Editing a nanobody against a PIN-family toxin component, one question at a time

The target is a putative toxin-antitoxin system toxin component of the PIN family, from Chloroflexota; the sequence may be one domain of it. PIN-domain toxins are typically ribonucleases.

Target sequence: MRVLLDTNILISYLLHPDSDSPVVQIVEAAVLGHFTLLLPEALLAELAARIATKPYLAQRIKPEQLAQLADILRDVAVTVPRIAQAIPAVTRDPKDDYLLAYALVGQADCLVTGDDDLLALGNRAGIAILSPRAFWETFSG

Starting nanobody, 115 residues: QVQLQESGGGLVQAGGSLRLSCAVSGIKIGKRRFYWYRQAPGKQRELVAIIYANGNTEYADSAKGRFTISRDNTKNTVYLQMDNLKPEDTAVYYCNAYYNGEAYWGQGTQVTVSS

Predicted starting complex, target first:
Amino acid sequence: MRVLLDTNILISYLLHPDSDSPVVQIVEAAVLGHFTLLLPEALLAELAARIATKPYLAQRIKPEQLAQLADILRDVAVTVPRIAQAIPAVTRDPKDDYLLAYALVGQADCLVTGDDDLLALGNRAGIAILSPRAFWETFSG
Amino acid sequence: QVQLQESGGGLVQAGGSLRLSCAVSGIKIGKRRFYWYRQAPGKQRELVAIIYANGNTEYADSAKGRFTISRDNTKNTVYLQMDNLKPEDTAVYYCNAYYNGEAYWGQGTQVTVSS
Repeated sequence: MRVLLDTNILISYLLHPDSDSPVVQIVEAAVLGHFTLLLPEALLAELAARIATKPYLAQRIKPEQLAQLADILRDVAVTVPRIAQAIPAVTRDPKDDYLLAYALVGQADCLVTGDDDLLALGNRAGIAILSPRAFWETFSG
Repeated sequence: QVQLQESGGGLVQAGGSLRLSCAVSGIKIGKRRFYWYRQAPGKQRELVAIIYANGNTEYADSAKGRFTISRDNTKNTVYLQMDNLKPEDTAVYYCNAYYNGEAYWGQGTQVTVSS
């Protein structure tokens, strides 16, 4: 199973890595190799930049936490190369368009997101768009 | 202050067993999740096993069926029982936990499995 995670899921994990939430369980399953995690080539750099530029994230997520996660993900994940083409504006949020494009190019079976606009699309081009809880219930069930 | 100290590593023949211990001080372990990681020479650190607050466990596919994570709250110690060891299990093994959002690591214990 090939799965793309919304960047916000990785941020939520880094904020509360010791919680029992579906978000933490999903990231742990990816790191354990229980499914194939797809990683857009620039995603880790974008994650680092977002954490550095948002004060509430920078205060709560130490650089060491991010560096450790990044090293592990580079090792276990399958990289999706940078999309050279312009990403179509299909939704009202460029981040959602980015996620859809990488899910399609990476041949994802699932896109996991908490974004209601993406979730409303349901199944798109053979990709199941699921909340963290819905994914975890399906995957662990 | 929270400290983790691994022990129980050593040299063992393939097919053998070892039990690693992670002695924890500064916090009670009973309602906390704990992790075992390993790092082989030239490789990235790899998550091997998790024990959750409720006692449930999860394992990497490479460890499932051979390794067992457990804890003893009276000794404040987390264990990794490693059975049917293979040369590819050769690594430094680290225990890890979070407390108040901070990650804590032990210094590691060397496991060497000879063929």

Everything reported here, structures and outcomes alike, is computed by models; nothing has been measured. Residues are numbered sequentially along each chain, not by an antibody scheme.

The site combines helices and loops on the target. It is rich in acids, among them Asp20, Glu28, Asp71 and Asp75, with a greasy patch at Val31 and Leu32. In the starting model, the binder's Arg33 (CDR1) forms salt bridges with Asp20 and Glu28, and its Tyr35 and Tyr52 hydrogen-bond to Glu28. Leu47 and Ile50 cover the greasy patch. In CDR3, Tyr98 rests against Pro17 and Asp18, while Glu102 pairs with Lys62. Each trial edits the template, meaning the best design up to that point.

Problem: In trial 1, does binding survive tyrosine in place of Glu58 (CDR2) and leucine in place of Gly101 (CDR3) intact?

Solution: No, it is predicted to weaken greatly, and the template stays as it is. Glu58 had only slight contact with the target's Leu32 and His34, and Gly101 had none that lasted. The new model is too uncertain to read contacts from. Both substitutions add bulk, which may be the trouble, but this trial cannot separate them.

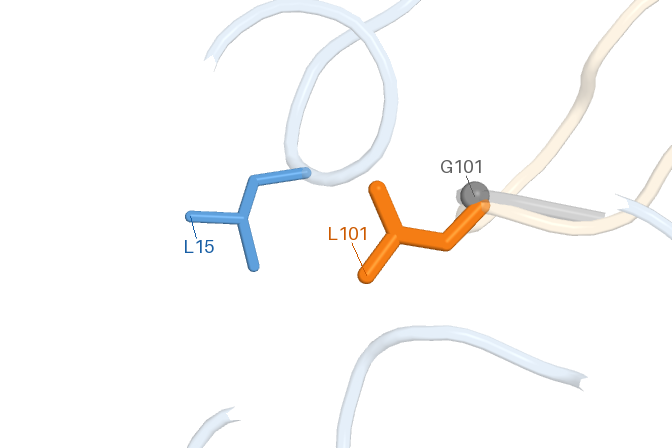
Leucine in place of Gly101, laid onto the earlier design's pose, near the target's Leu15; the old side chain is gray, the new one orange and the target blue. Each close-up shows one of several predicted models, with close polar atoms joined by dashes; the text goes by what most predictions agree on, which may be fewer bonds.

Problem: In trial 2, do histidine in place of Arg32 (CDR1) and alanine in place of Glu58 (CDR2) improve or worsen binding to the target?

Solution: They improve it, by prediction, and both enter the template. Residue 32 has no steady contact before or after. At 58, the slight touch on Leu32 remains and the one on His34 goes. Such small changes do not explain the gain, and the two substitutions share the credit.

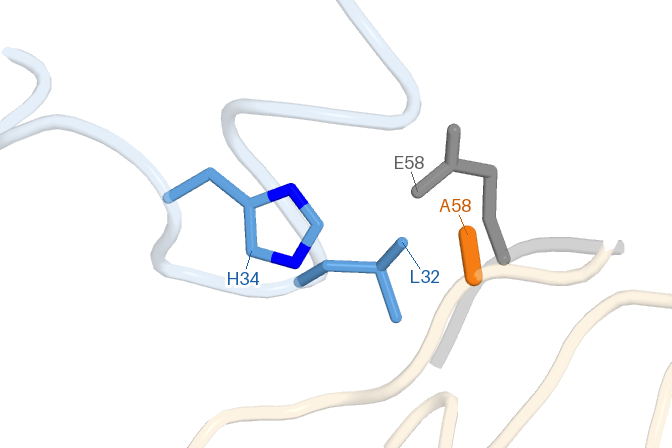
Alanine in place of Glu58, with the target's Leu32 and His34.

Problem: Trial 3 puts lysine in place of Tyr99 (CDR3). Is the effect on binding an increase, a decrease or no change?

Solution: A predicted increase, so Lys99 joins the template. Tyr99 had no steady contact; Lys99 comes lightly near the target's Asp18. A positive charge near an acid is a plausible benefit. Arg33 also now rests against Asp18, and Gln44 against Asp75.

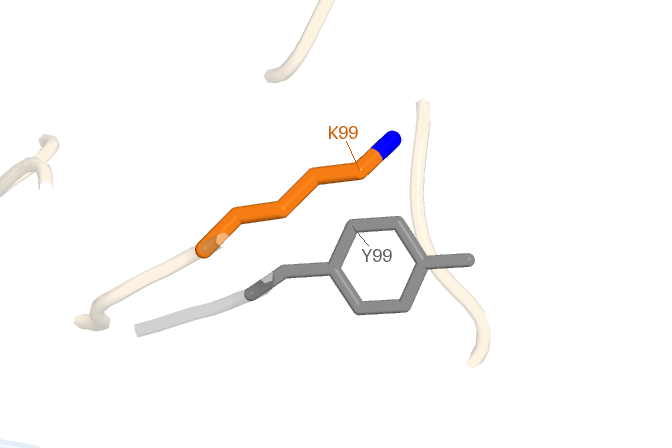
Lysine in place of Tyr99, with no target residue close enough to be drawn.

Problem: In trial 4, does binding survive leucine in place of Arg33 (CDR1), serine in place of Ala58 and isoleucine in place of Tyr59 (both CDR2)?

Solution: No, the prediction is far weaker binding, and the template is kept. Arg33 had salt bridges to Asp20 and Glu28 and a hydrogen bond to the backbone of Ser19, while Tyr59's own backbone bonded to His34. No reliable pose replaces these. Leucine cannot pair with acids, a likely part of the loss, though three changes came together.

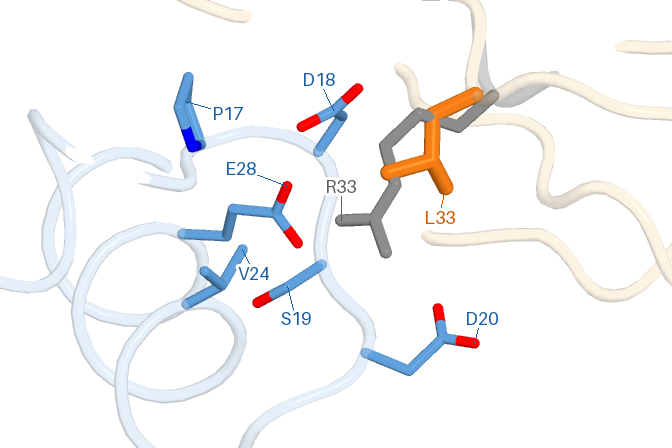
Leucine in place of Arg33, laid onto the earlier design's pose, with the target's Pro17, Asp18, Ser19, Asp20, Val24 and Glu28.

Problem: In trial 5, does methionine in place of Ala103 (CDR3) improve or worsen binding to the target?

Solution: It worsens it, according to the prediction, and Ala103 stays. Alanine had no steady contact, whereas methionine lies against the target's Gln65 and Gln68. More contact comes with a poorer result, and the contacts do not say why.

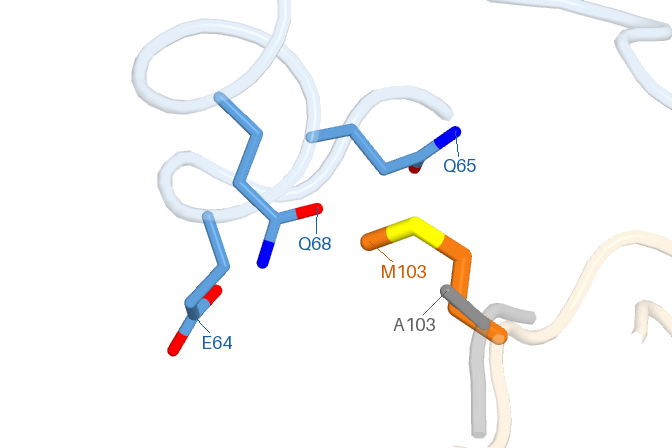
Methionine in place of Ala103, with the target's Glu64, Gln65 and Gln68.

Problem: Trial 6 combines lysine in place of Tyr52 (CDR2) with histidine in place of Tyr98 and methionine in place of Ala103 (both CDR3). Is binding increased, decreased or unchanged?

Solution: Increased, the models predict, and all three enter the template. Lys52 gives up Tyr52's bond to Glu28 for one to Gln25. His98 touches Tyr13 and Asp18 only lightly, where Tyr98 had firmer contact with Pro17 and Asp18. Met103 now lies against Gln68 and Ile72, and its backbone bonds to Gln68. Arg45 also gains a salt bridge with Asp75. Met103 alone did worse on this same template, so its partners matter, though which one is unresolved.

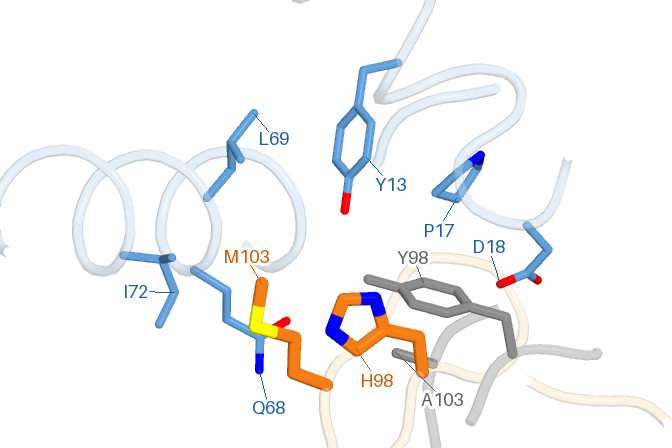
Histidine in place of Tyr98 and methionine in place of Ala103, with the target's Tyr13, Pro17, Asp18, Gln68, Leu69 and Ile72.

Problem: In trial 7, does binding survive tyrosine in place of Arg33 (CDR1), isoleucine in place of Ala58 (CDR2) and asparagine in place of Met103 (CDR3)?

Solution: No, it is predicted to fall far, and the template holds. Arg33's salt bridges and Met103's contacts with Gln68 and Ile72 have no dependable successors in the model. Tyrosine lacks arginine's positive charge, which probably hurts beside Asp20 and Glu28, but the three effects cannot be divided.

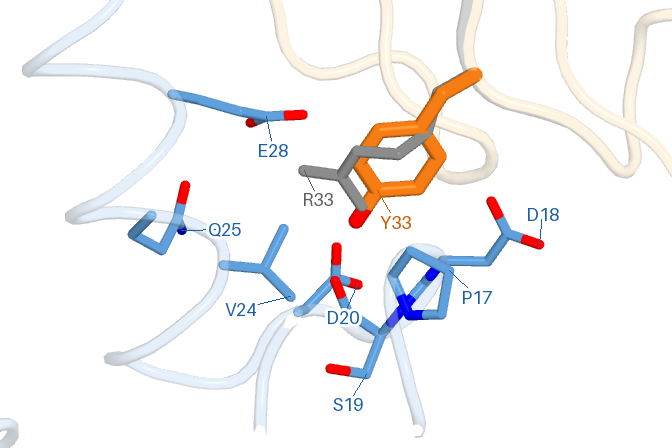
Tyrosine in place of Arg33, laid onto the earlier design's pose, with the target's Pro17, Asp18, Ser19, Asp20, Val24, Gln25 and Glu28.

Problem: In trial 8, do serine in place of Gly30 (CDR1), proline in place of Lys52 and aspartate in place of Asn54 (both CDR2) improve or worsen binding?

Solution: Neither; the prediction is about level, and the template is not replaced. Residue 30 makes no steady contact either way. Pro52 loses the bond to Gln25, and Asp54 sets a negative charge near the target's Asp20. Against that, His32 gains a hydrogen bond to Asp18. These changes may offset one another.

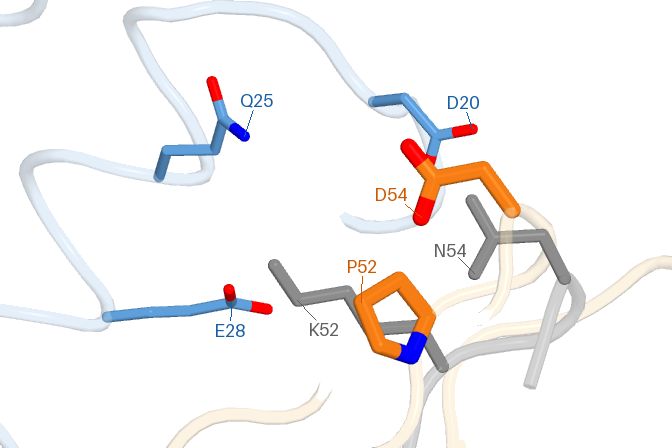
Proline in place of Lys52 and aspartate in place of Asn54, with the target's Asp20, Gln25 and Glu28.

Problem: Trial 9 puts histidine in place of Tyr35 (CDR1). Is binding increased, decreased or unchanged?

Solution: Decreased, by prediction, so Tyr35 remains. Its hydrogen bond to Glu28 disappears, and His35 finds no steady contact. Lys52 gains a salt bridge with Glu28, but Arg33 loses its own with Asp20. The new contacts seem not to repay the lost ones.

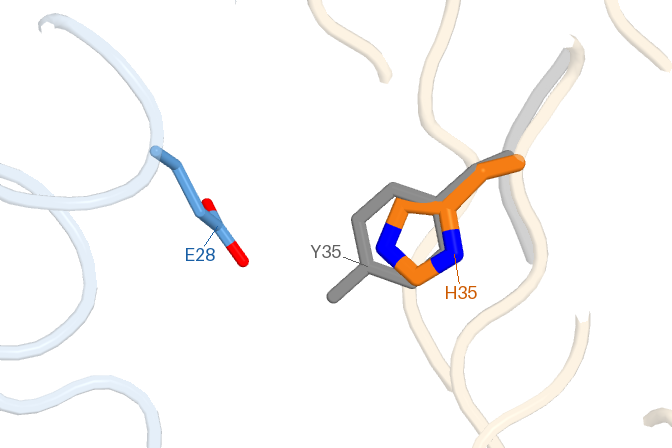
Histidine in place of Tyr35, with the target's Glu28.

Problem: In trial 10, does binding survive leucine in place of Gly101 (CDR3) as the only substitution?

Solution: No, it is predicted to weaken greatly, and glycine stays. Gly101 had light contact with Pro17, Gln65 and Gln68. Leu101 presses on Pro17, and its backbone bonds to Gln65. Meanwhile Lys52 loses its bond to Gln25, and Trp105 its contact with Ile72. The added bulk probably disturbs its surroundings.

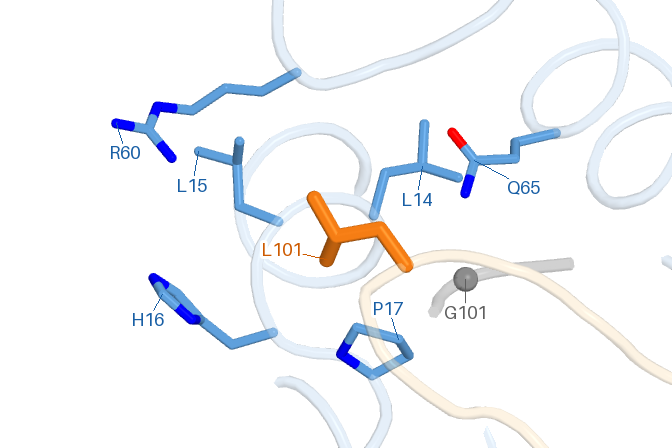
Leucine in place of Gly101, with the target's Leu14, Leu15, His16, Pro17, Arg60 and Gln65.

Problem: In trial 11, does lysine in place of His98 (CDR3) improve or worsen binding to the target?

Solution: It worsens it, the models predict, and His98 is kept. Histidine's light touches on Tyr13 and Asp18 give way to a hydrogen bond from Lys98 to Tyr13. That looks like a gain, so the contacts leave the drop unexplained.

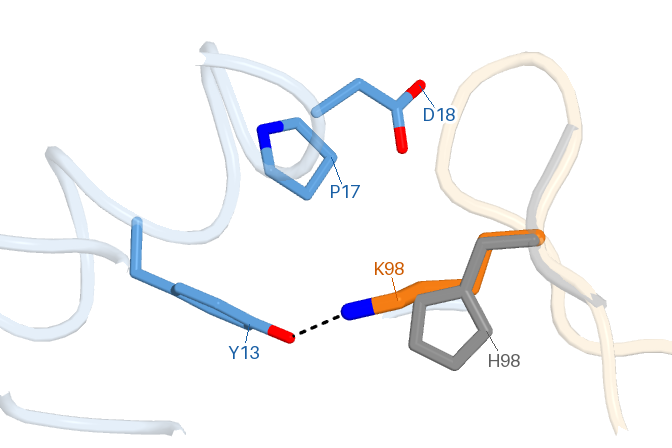
Lysine in place of His98, with the target's Tyr13, Pro17 and Asp18.

Problem: Trial 12 puts serine in place of Tyr59 (CDR2). Is binding increased, decreased or unchanged?

Solution: Decreased, by prediction, and the template keeps Tyr59. The backbone bond from residue 59 to His34 survives, but the pose shifts. Arg33 loses its bond to the backbone of Asp18, and Tyr37 trades contact with Ile72 for a bond to Gln68. Serine's much smaller side chain may be what lets the binder move.

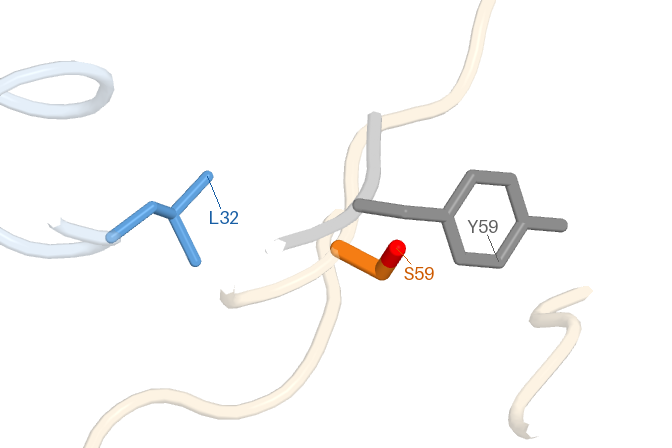
Serine in place of Tyr59, with the target's Leu32.

Problem: In trial 13, does binding survive glutamine in place of Tyr59 (CDR2) intact?

Solution: No, it is expected to weaken, and the tyrosine stays. Again the backbone bond to His34 persists, while Arg33 loses its bond to Asp18's backbone and Trp105 its contact with Ile72. Tyrosine's aromatic ring seems to offer something glutamine does not.

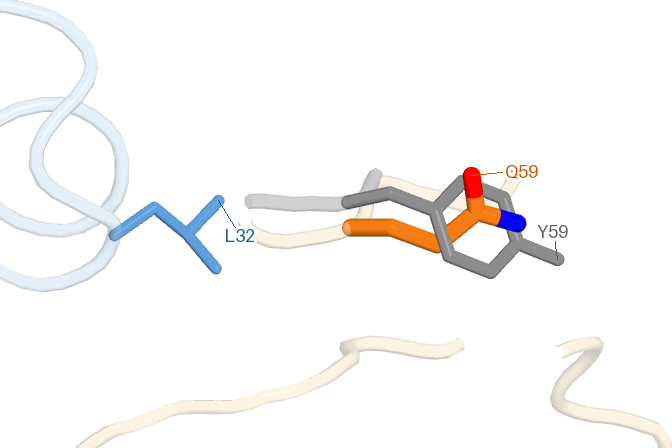
Glutamine in place of Tyr59, with the target's Leu32.

Problem: In trial 14, does leucine in place of Glu102 (CDR3) improve or worsen binding to the target?

Solution: It improves it, in the prediction, and Leu102 enters the template. Glu102 had a salt bridge with Lys62 but also sat near Glu64, another negative charge. Leu102 gives up the salt bridge and lies against Glu64 and Gln65. Relief from that repulsion probably outweighs the lost pairing.

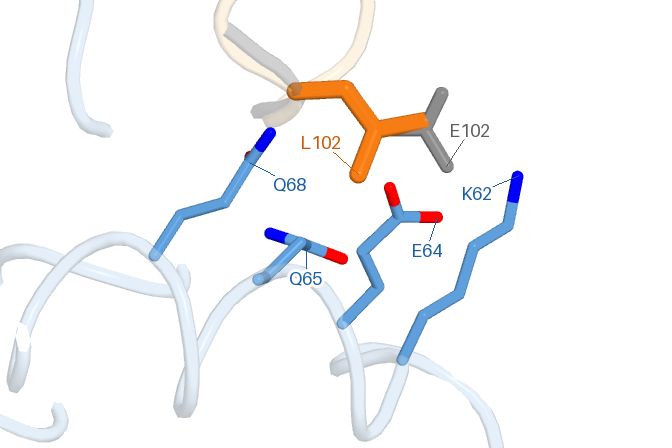
Leucine in place of Glu102, with the target's Lys62, Glu64, Gln65 and Gln68.

Problem: Trial 15 puts phenylalanine in place of Ile50 and histidine in place of Tyr59 (both CDR2). Is binding increased, decreased or unchanged?

Solution: Decreased, by prediction, and neither is carried forward. Phe50 still covers Glu28 and Leu32, His59 keeps the backbone bond to His34, and Lys52 even gains a salt bridge with Asp20. The contacts do not explain the loss or say which substitution causes it.

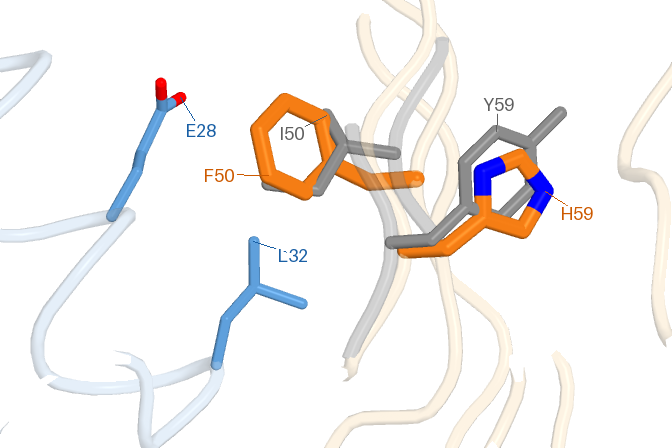
Phenylalanine in place of Ile50 and histidine in place of Tyr59, with the target's Glu28 and Leu32.

The best design is therefore the template from trial 14, predicted to bind far better than the start. It carries His32, Lys52, Ala58, His98, Lys99, Leu102 and Met103.

Final sequence: QVQLQESGGGLVQAGGSLRLSCAVSGIKIGKHRFYWYRQAPGKQRELVAIIKANGNTAYADSAKGRFTISRDNTKNTVYLQMDNLKPEDTAVYYCNAHKNGLMYWGQGTQVTVSS

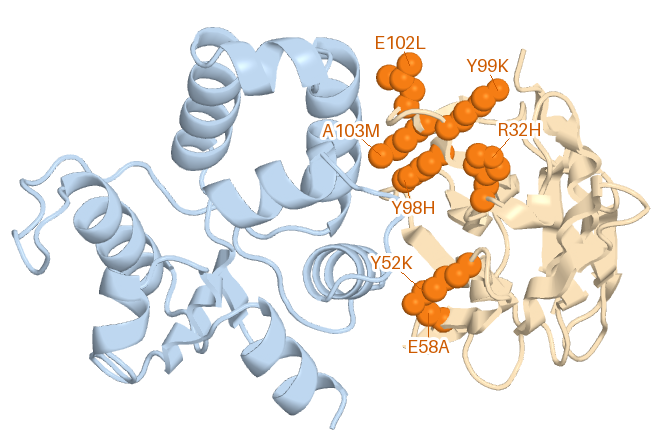
The whole final complex, with the target pale blue, the binder pale orange and the side chains that differ from the start as orange spheres.

What does this target want from a binder? Above all, the predictions favor positive charge facing its acids. Arg33 meets Asp20 and Glu28, and both trials that remove it fare far worse, though always alongside other changes. Arg45 pairs with Asp71 and Asp75 in the final model but was never varied. Lys99 helps by itself; Lys98 does not, so extra positive charge is no universal remedy.

Tyrosine is favored at 35, where it bonds to Glu28, and at 59, where serine and glutamine each do worse despite keeping the backbone bond. Greasy side chains suit Leu47 and Ile50, over Val31 and Leu32, and Tyr37 and Trp105, beside Ile72. Of these only Ile50 was varied, and never alone.

In CDR3, the predictions favor glycine at 101 and leucine rather than glutamate at 102. Methionine at 103 pays off only in company with Lys52 and His98. At 58, small alanine sits in the best design, but every change there came with others.

What to avoid, then, is bulk at 101, a negative charge facing Glu64, and the loss of Arg33, Tyr35 or Tyr59. A new contact is not proof of progress either: several substitutions here gain one and are still predicted to bind less well.